Antibody substitutions at the surface of arsenate reductase

The surface this antibody covers on arsenate reductase is a patch of helices and connecting loops, where charged side chains lie among a few nonpolar ones. Every structure and binding effect described here is predicted by computation, and none is measured.

Target sequence: MSEITIWHNPRCAKSRQTLELLRARGIEPKIVEYLKARPSVEQLRDAAKKLSARPADMMRKKEPAWRERDLNNAESDDDLFEAMFHEPVLIERPIVFRGDTAVIGRPPEAVLAII

Starting antibody variable domains: VH: EVQLVESGGGLVQPGGSLRLSCAASGFTISKYNMNWVRQAPGKGLEWVGEIVNKRNLGTTHYAESVKGRFTISRDDSKNSLYLQMNSLKTEDTAVYYCAREAQERRSRFHYYTYIDPWGQGTTVTVSS VL: DIVMTQTPLSLSVTPGQPASISCKSSQSLLISPGHSALNWVLQKPGQSPQRLIYEASNRFSGVPDRFSGSGSGTDFTLKISRVEAEDVGVYYCMQLYQAITFGQGTKLEIK

Structure prediction before any mutation:
Amino acid sequence: MSEITIWHNPRCAKSRQTLELLRARGIEPKIVEYLKARPSVEQLRDAAKKLSARPADMMRKKEPAWRERDLNNAESDDDLFEAMFHEPVLIERPIVFRGDTAVIGRPPEAVLAII
Amino acid sequence: EVQLVESGGGLVQPGGSLRLSCAASGFTISKYNMNWVRQAPGKGLEWVGEIVNKRNLGTTHYAESVKGRFTISRDDSKNSLYLQMNSLKTEDTAVYYCAREAQERRSRFHYYTYIDPWGQGTTVTVSS
Amino acid sequence: DIVMTQTPLSLSVTPGQPASISCKSSQSLLISPGHSALNWVLQKPGQSPQRLIYEASNRFSGVPDRFSGSGSGTDFTLKISRVEAEDVGVYYCMQLYQAITFGQGTKLEIK
Repeated sequence: MSEITIWHNPRCAKSRQTLELLRARGIEPKIVEYLKARPSVEQLRDAAKKLSARPADMMRKKEPAWRERDLNNAESDDDLFEAMFHEPVLIERPIVFRGDTAVIGRPPEAVLAII
Repeated sequence: EVQLVESGGGLVQPGGSLRLSCAASGFTISKYNMNWVRQAPGKGLEWVGEIVNKRNLGTTHYAESVKGRFTISRDDSKNSLYLQMNSLKTEDTAVYYCAREAQERRSRFHYYTYIDPWGQGTTVTVSS
Repeated sequence: DIVMTQTPLSLSVTPGQPASISCKSSQSLLISPGHSALNWVLQKPGQSPQRLIYEASNRFSGVPDRFSGSGSGTDFTLKISRVEAEDVGVYYCMQLYQAITFGQGTKLEIK
């Protein structure tokens, strides 16, 4: 049975609610505070693959870094992965991983699809 | 024009505590990741820890050798970085540098990371 | 942690002769194609470290053009085409891909 991992921000209500939902189902996930342990570029690519998403779909477009780095005009996926690597605040949270799949816990109940 | 100045080094016994300060001028310290790096006598450079810029929530990260004993903090009003060192060991004897981790744009979407400035260092000696 | 391995650990060079320093990382330092998070720094005797090279091959302003860096991913080289007396010191490679780690240092001396 694949271990469940959560990319967690304890200051985010939806991230906390998602973790609480997993625990209510008897799951103790591996908690990765991605703002403390910055994901590598390879980990970011892997996350997008497991989400079946483009990198822009796992990013917080309202953050000042999005506008300051001109990311609406990004020319490749690599531009966006590099931006998340340098500015982890751009990463949407929480992201919950199980095996080859992942889901963004927005709403928190979305994680039920993979547990 | 940008400058870092460390202070607070000295002689301390094993098990003691010491607090290092790093004053920044010419730039706003909270906009950058800041690092502590040490160098034991006759040895190479060893990373001690970092505090991340305020935009990325000012989180801290430490080398395993100091985790639980050292605490990095920042005072934005004084534009200063601190290293609180507790439970000191003789192995902690070193010159301690603070250093700024900066990014600059190399092209429209590419940024590179570098370390500049370094402070002049402050010496900590842990000896009986 | 990313382990950085430098060779050699010391060099003794006649003035005017070339020097070459190798640095290998235990993991790839590529952020994107052509962009490795590898810096070189020099610590001159009695001084704090100073910057030389960013992204493996790019000199900082004020660094003499006799310094050149090369490599990508895991294998990197710093070359000095003609060593001068002012080049004495310890050279470190340093990765900035994650929590900073340094090579052991290469001490350059003039003989």

Antibody residues carry VH (heavy chain) or VL (light chain), and unprefixed residues belong to the target. Numbering is sequential along each chain. Each step alters the working design, the best so far, and is compared with it.

Q: What is the call on VH N56→Q with VL A37→V: keep, cut, or indifferent?

A: Keep; predicted binding improves, and both substitutions enter the working design. In CDR-H2, the longer glutamine preserves asparagine's hydrogen bonds to E87 and the V89 backbone while adding packing against E87 and P88. VL position 37 has no steady target contact either way, though its contribution cannot be separated out.

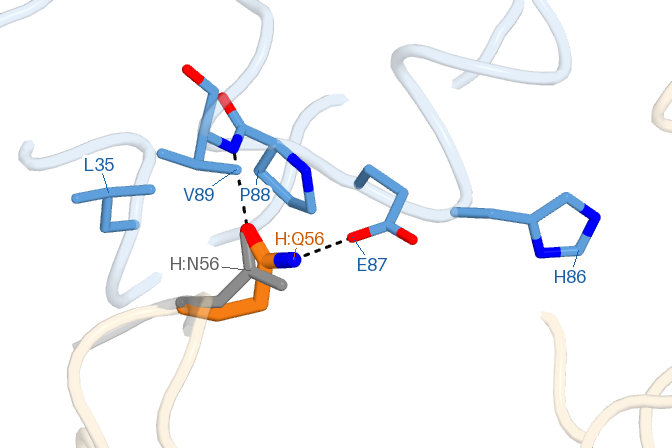
VH N56→Q near E87, P88 and V89, with the old side chain gray, the new one orange and target residues blue. These views use one predicted model apiece and draw its polar contacts as dashes; the discussion ignores those that don't recur across predictions.

Q: Is VH K54→E with VH G58→D harmful or helpful to the complex?

A: Neither; the pair is computed to be roughly neutral and is not adopted. These CDR-H2 positions make no lasting contact before or after, which may explain why the extra negative charge is tolerated.

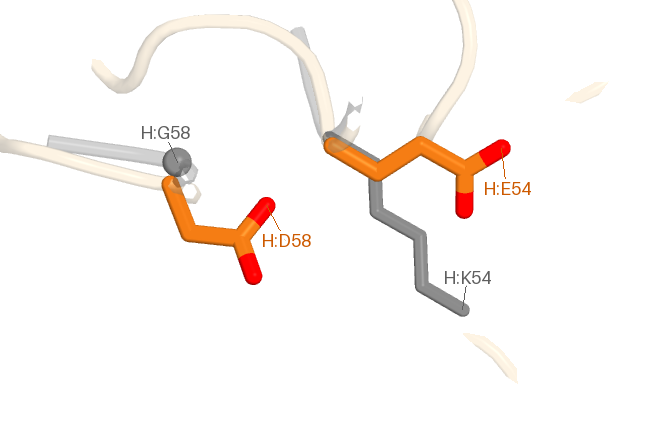
VH K54→E and VH G58→D, with no target residue near enough to draw.

Q: Should I prioritize VH Q56→N with VH L57→Y when choosing binders to make?

A: No particular reason; expected binding is about unchanged, so the working design stands. Asparagine gives up packing on E87 and P88, while tyrosine adds V89 to leucine's contacts with R11 and L35. The loss and gain may offset each other.

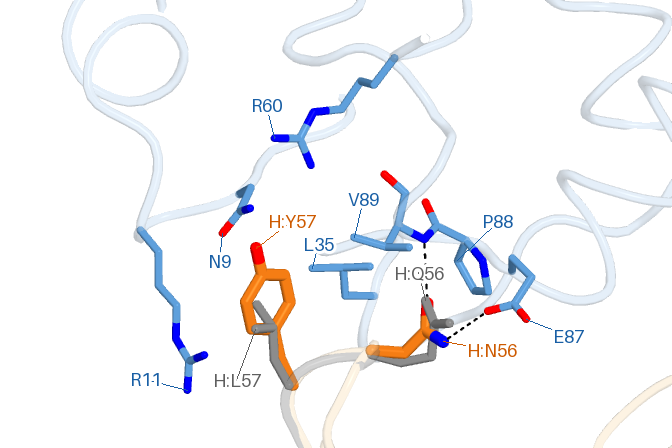
VH Q56→N and VH L57→Y near R11, L35, E87 and V89.

Q: Would the VH R55→Y variant bind more weakly than the working design, or more strongly?

A: Much more weakly, by prediction, so arginine stays. It reaches from CDR-H2 to pack on A65 and form salt bridges with E68 and E87, whereas tyrosine only grazes V89. Losing that charge pairing is the likely cost.

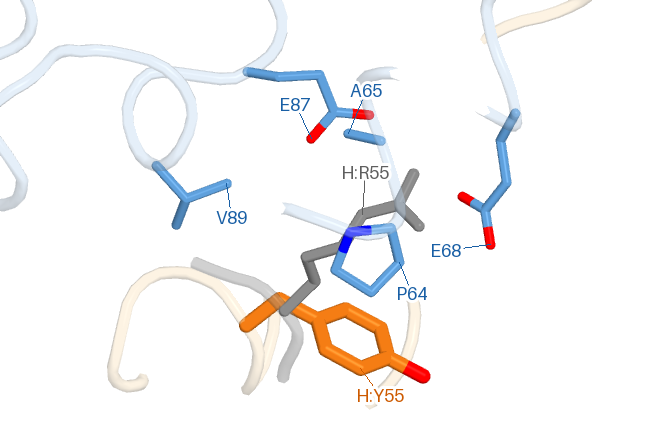
VH R55→Y near A65, E68, E87 and V89.

Q: Keep, cut, or indifferent on VL Y97→F?

A: Cut; modelled binding worsens. This CDR-L3 tyrosine lies against S40 and F85, hydrogen-bonds to the V41 backbone, and bonds to R38 through its own backbone. Phenylalanine retains only the S40 contact, suggesting that the hydroxyl helps seat the whole residue.

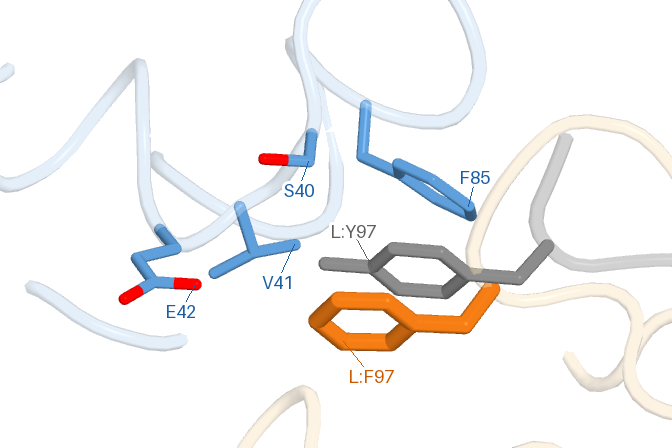
VL Y97→F near S40, V41 and F85.

Q: Does VH Q56→N with VH F109→L harm or help the complex?

A: It does great harm in the prediction and is dropped. The CDR-H3 phenylalanine spreads across D70, N73, A74, E75 and D79, and the smaller leucine misses N73 and E75. Nearby VH Y111 loses its backbone hydrogen bonds to E82 and H86. The ring may brace the loop, but asparagine also sheds packing, so the blame cannot be assigned.

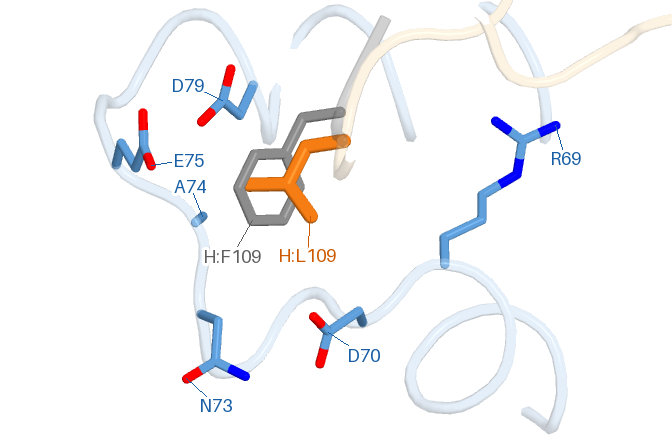
VH F109→L near D70, N73, A74, E75 and D79.

Q: Does VH R55→D with VH Q56→N deserve priority?

A: No, pass it over; predicted binding falls. Aspartate forfeits the salt bridges to E68 and E87 and brings negative charge toward them, while asparagine packs less than glutamine. The contacts do not explain why this costs less than tyrosine at VH position 55.

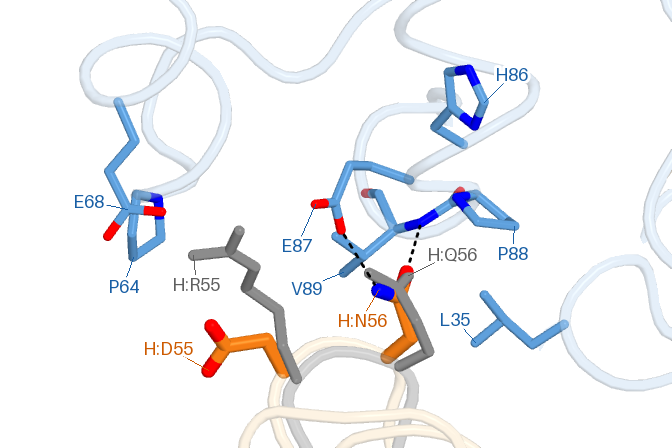
VH R55→D and VH Q56→N near E68, E87, P88 and V89.

Q: Would VH I29→L with VH V52→L make binding weaker or stronger?

A: Stronger, as modelled, and both are carried forward. VH position 29, in CDR-H1, stays off the target, and VH L52 just brushes K36. VH Q56 trades its hydrogen bonds with E87 and V89 for one to the L35 backbone, while VH R108 gains packing on N73 and VL P33 on D78. The benefit may come indirectly, through loop positioning.

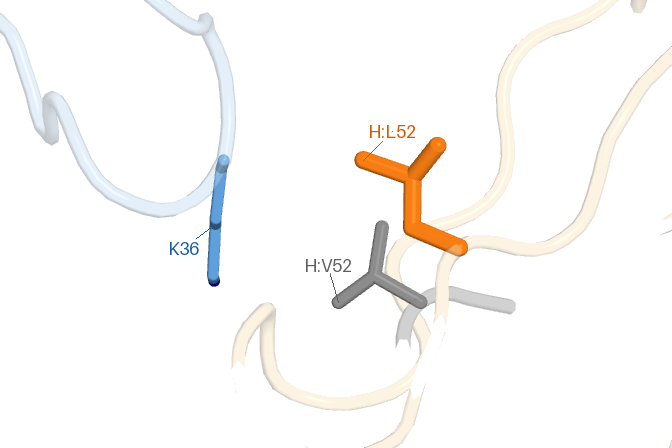
VH V52→L near K36.

Q: What is the call on VH Q56→N alone: keep, cut, or indifferent?

A: Cut; computed binding worsens sharply. Glutamine now bonds to the L35 backbone and rests on P88, whereas the shorter asparagine engages V89 instead. The recently gained N73 and D78 contacts also vanish. Reach seems to matter in this setting, although the same substitution is tolerated alongside VH L57→Y in the earlier design.

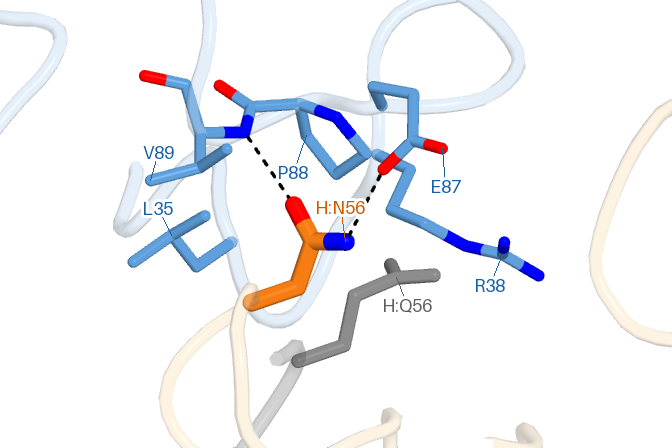
VH Q56→N near L35, P88 and V89.

Q: Is VL P33→D with VL Y97→F harmful or helpful?

A: Very harmful to predicted binding, so neither is kept. In CDR-L1, aspartate loses proline's contact with D78, whose like charge may repel it. Phenylalanine again holds only S40, giving up F85 and the hydrogen bonds to R38, V41 and, here, E42. Both substitutions could contribute.

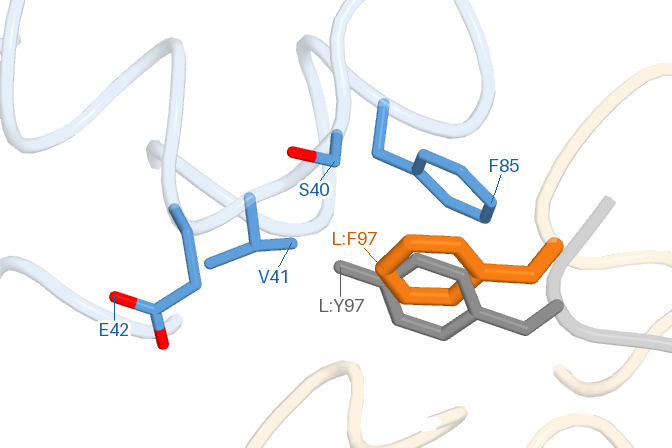
VL Y97→F near S40, V41, E42 and F85.

Q: Should I prioritize VH T59→W with VL L96→V?

A: There is no particular reason to; modelled binding is about level, and the working design stays. Tryptophan rests on K36 as threonine does, and valine, like leucine, only skims R38. Elsewhere, packing is gained on K36 and lost on N73 and D78, so the added bulk appears to buy little.

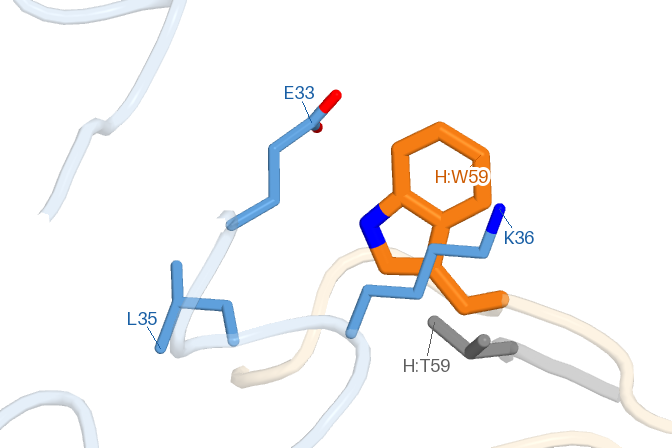
VH T59→W near E33, L35 and K36.

Q: Would a variant with VH Q56→W and VL Y97→D bind more weakly or more strongly?

A: Far more weakly, by prediction, and it is discarded. No reliable binding arrangement emerges, so there are no new contacts to read. Plausibly, tryptophan crowds glutamine's place by L35 and P88, while aspartate cannot replace the ring against S40 and F85.

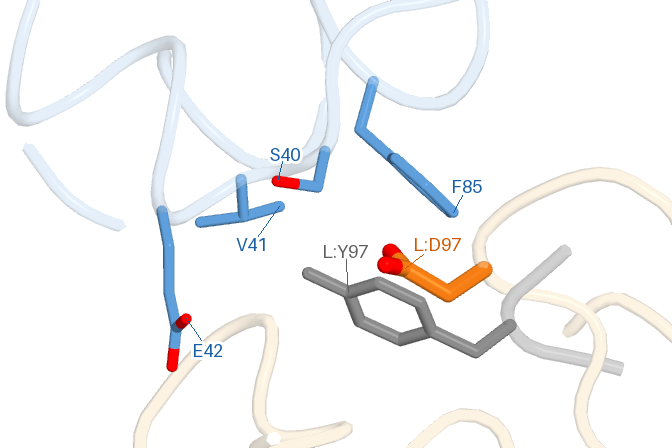
VL Y97→D with S40, V41, E42 and F85.

Q: Keep, cut, or indifferent on VH Y112→F?

A: Keep; expected binding improves, and it joins the working design. Neither ring at this CDR-H3 position steadily touches the target, and the only contact change is that VL P33 leaves D78. The contacts do not explain the gain.

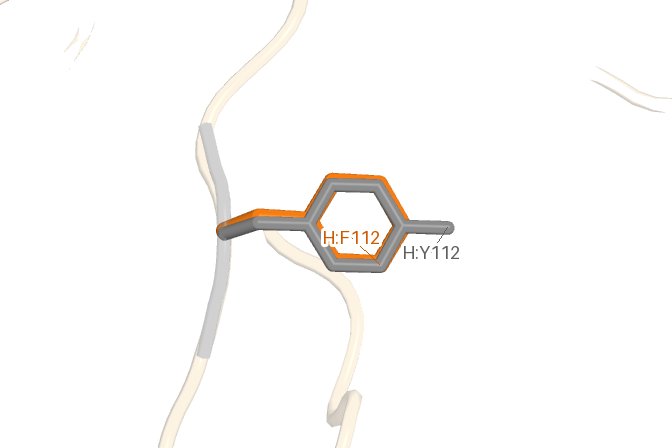
VH Y112→F, with no target residue near enough to draw.

Q: Is VH Y111→F with VL Y97→D harmful or helpful to the complex?

A: Very harmful, as computed, so both tyrosines stay. In CDR-H3, phenylalanine keeps the R69 packing and the backbone bond to H86 but loses the one to E82. Aspartate touches S40 while losing R38, V41 and F85. That echoes earlier losses at VL position 97, though this step isolates neither substitution.

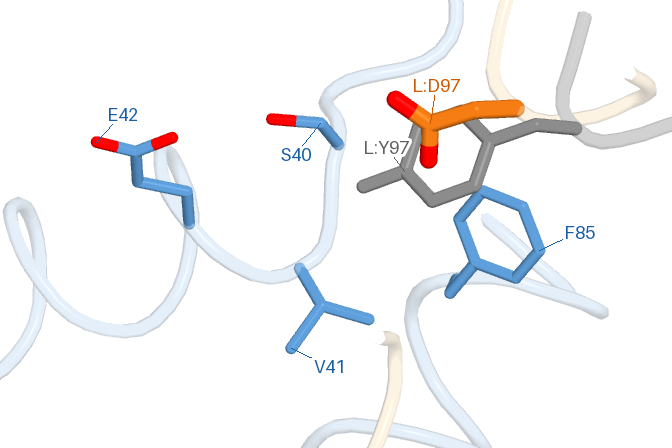
VL Y97→D near S40, V41 and F85.

Q: Should VH Q103→G with VL I31→Y be a priority to make?

A: No, set it aside; predicted binding falls steeply, and the antibody cannot be placed with confidence. Glycine removes a CDR-H3 side chain that hydrogen-bonds to R69 and H86. Tyrosine may be too large for the CDR-L1 isoleucine's spot against V41, E82 and F85. Either could be responsible.

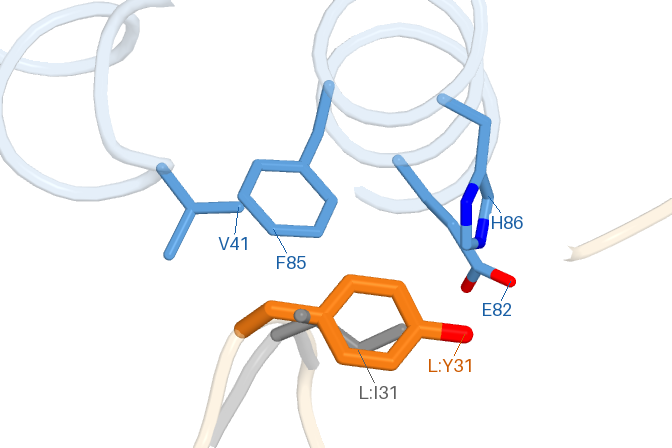
VL I31→Y, laid onto the earlier design's pose, near V41, E82, F85 and H86.

Q: Would VH R108→Y with VH H110→R make binding weaker or stronger?

A: Much weaker, as modelled, so CDR-H3 is left alone. Tyrosine replaces the D70 salt bridge with a hydrogen bond and packing. Arginine swaps histidine's hydrogen bond to E82 for salt bridges with D79 and E82, while VL Y97 loses its bond to R38. The new charge pairs apparently fail to make up for what is disturbed.

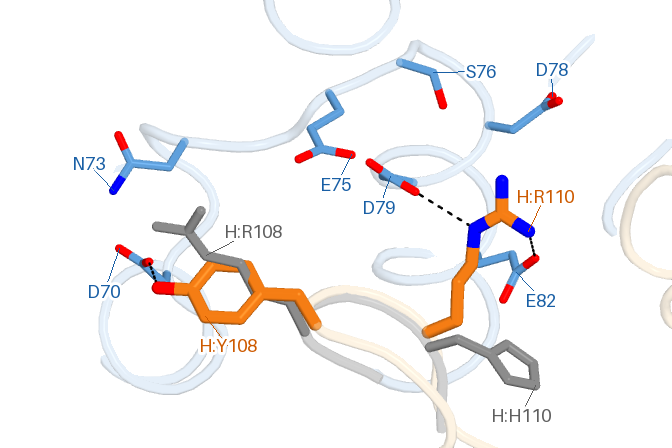
VH R108→Y and VH H110→R near D70, D79 and E82.

Q: What is the call on VH R55→Q with VL I31→V: keep, cut, or indifferent?

A: Cut; predicted binding is far worse. Neutral glutamine still touches V89 but cannot form the salt bridges to E68 and E87. The shorter valine keeps E82 and F85 but no longer reaches V41. Lost charge and lost packing may both count.

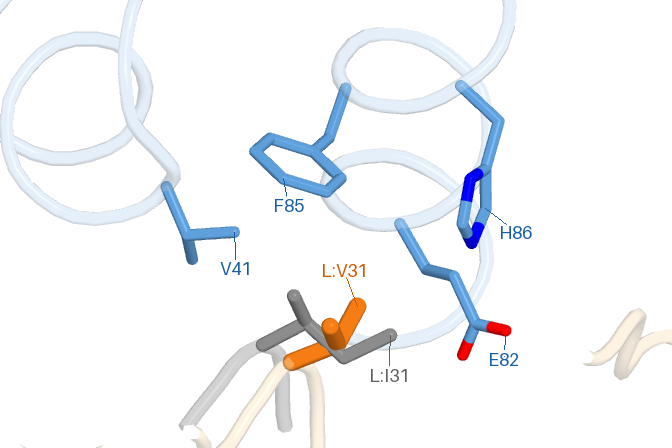
VL I31→V near V41, E82 and F85.

The best design overall carries VH I29→L, VH V52→L, VH N56→Q, VH Y112→F and VL A37→V. It is predicted to bind far better than the start, with a confidently modelled interface.

Final sequences: VH: EVQLVESGGGLVQPGGSLRLSCAASGFTLSKYNMNWVRQAPGKGLEWVGEILNKRQLGTTHYAESVKGRFTISRDDSKNSLYLQMNSLKTEDTAVYYCAREAQERRSRFHYFTYIDPWGQGTTVTVSS VL: DIVMTQTPLSLSVTPGQPASISCKSSQSLLISPGHSVLNWVLQKPGQSPQRLIYEASNRFSGVPDRFSGSGSGTDFTLKISRVEAEDVGVYYCMQLYQAITFGQGTKLEIK

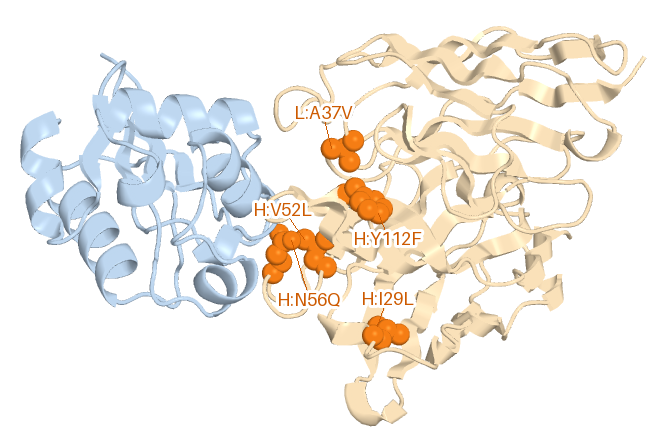
The whole final complex, with the target pale blue, the antibody pale orange and side chains that differ from the start as orange spheres.

For this target, the predictions favor a positive arginine at VH 55 to meet E68 and E87, a glutamine at VH 56 long enough to reach L35 and P88, and a tyrosine at VL 97 offering both ring and hydroxyl around S40, V41 and F85. Single substitutions support all three.

Paired substitutions suggest, less firmly, retaining the nonpolar VL I31 and the CDR-H3 contacts: polar VH Q103 and VH H110, positive VH R108, and aromatic VH F109 and VH Y111. Predicted gains come with conservative changes, mostly at positions with little or no target contact. The predictions argue against removing the charge at VH 55, stripping the hydroxyl from VL 97, shrinking well-packed side chains, or assuming that extra salt bridges will improve binding.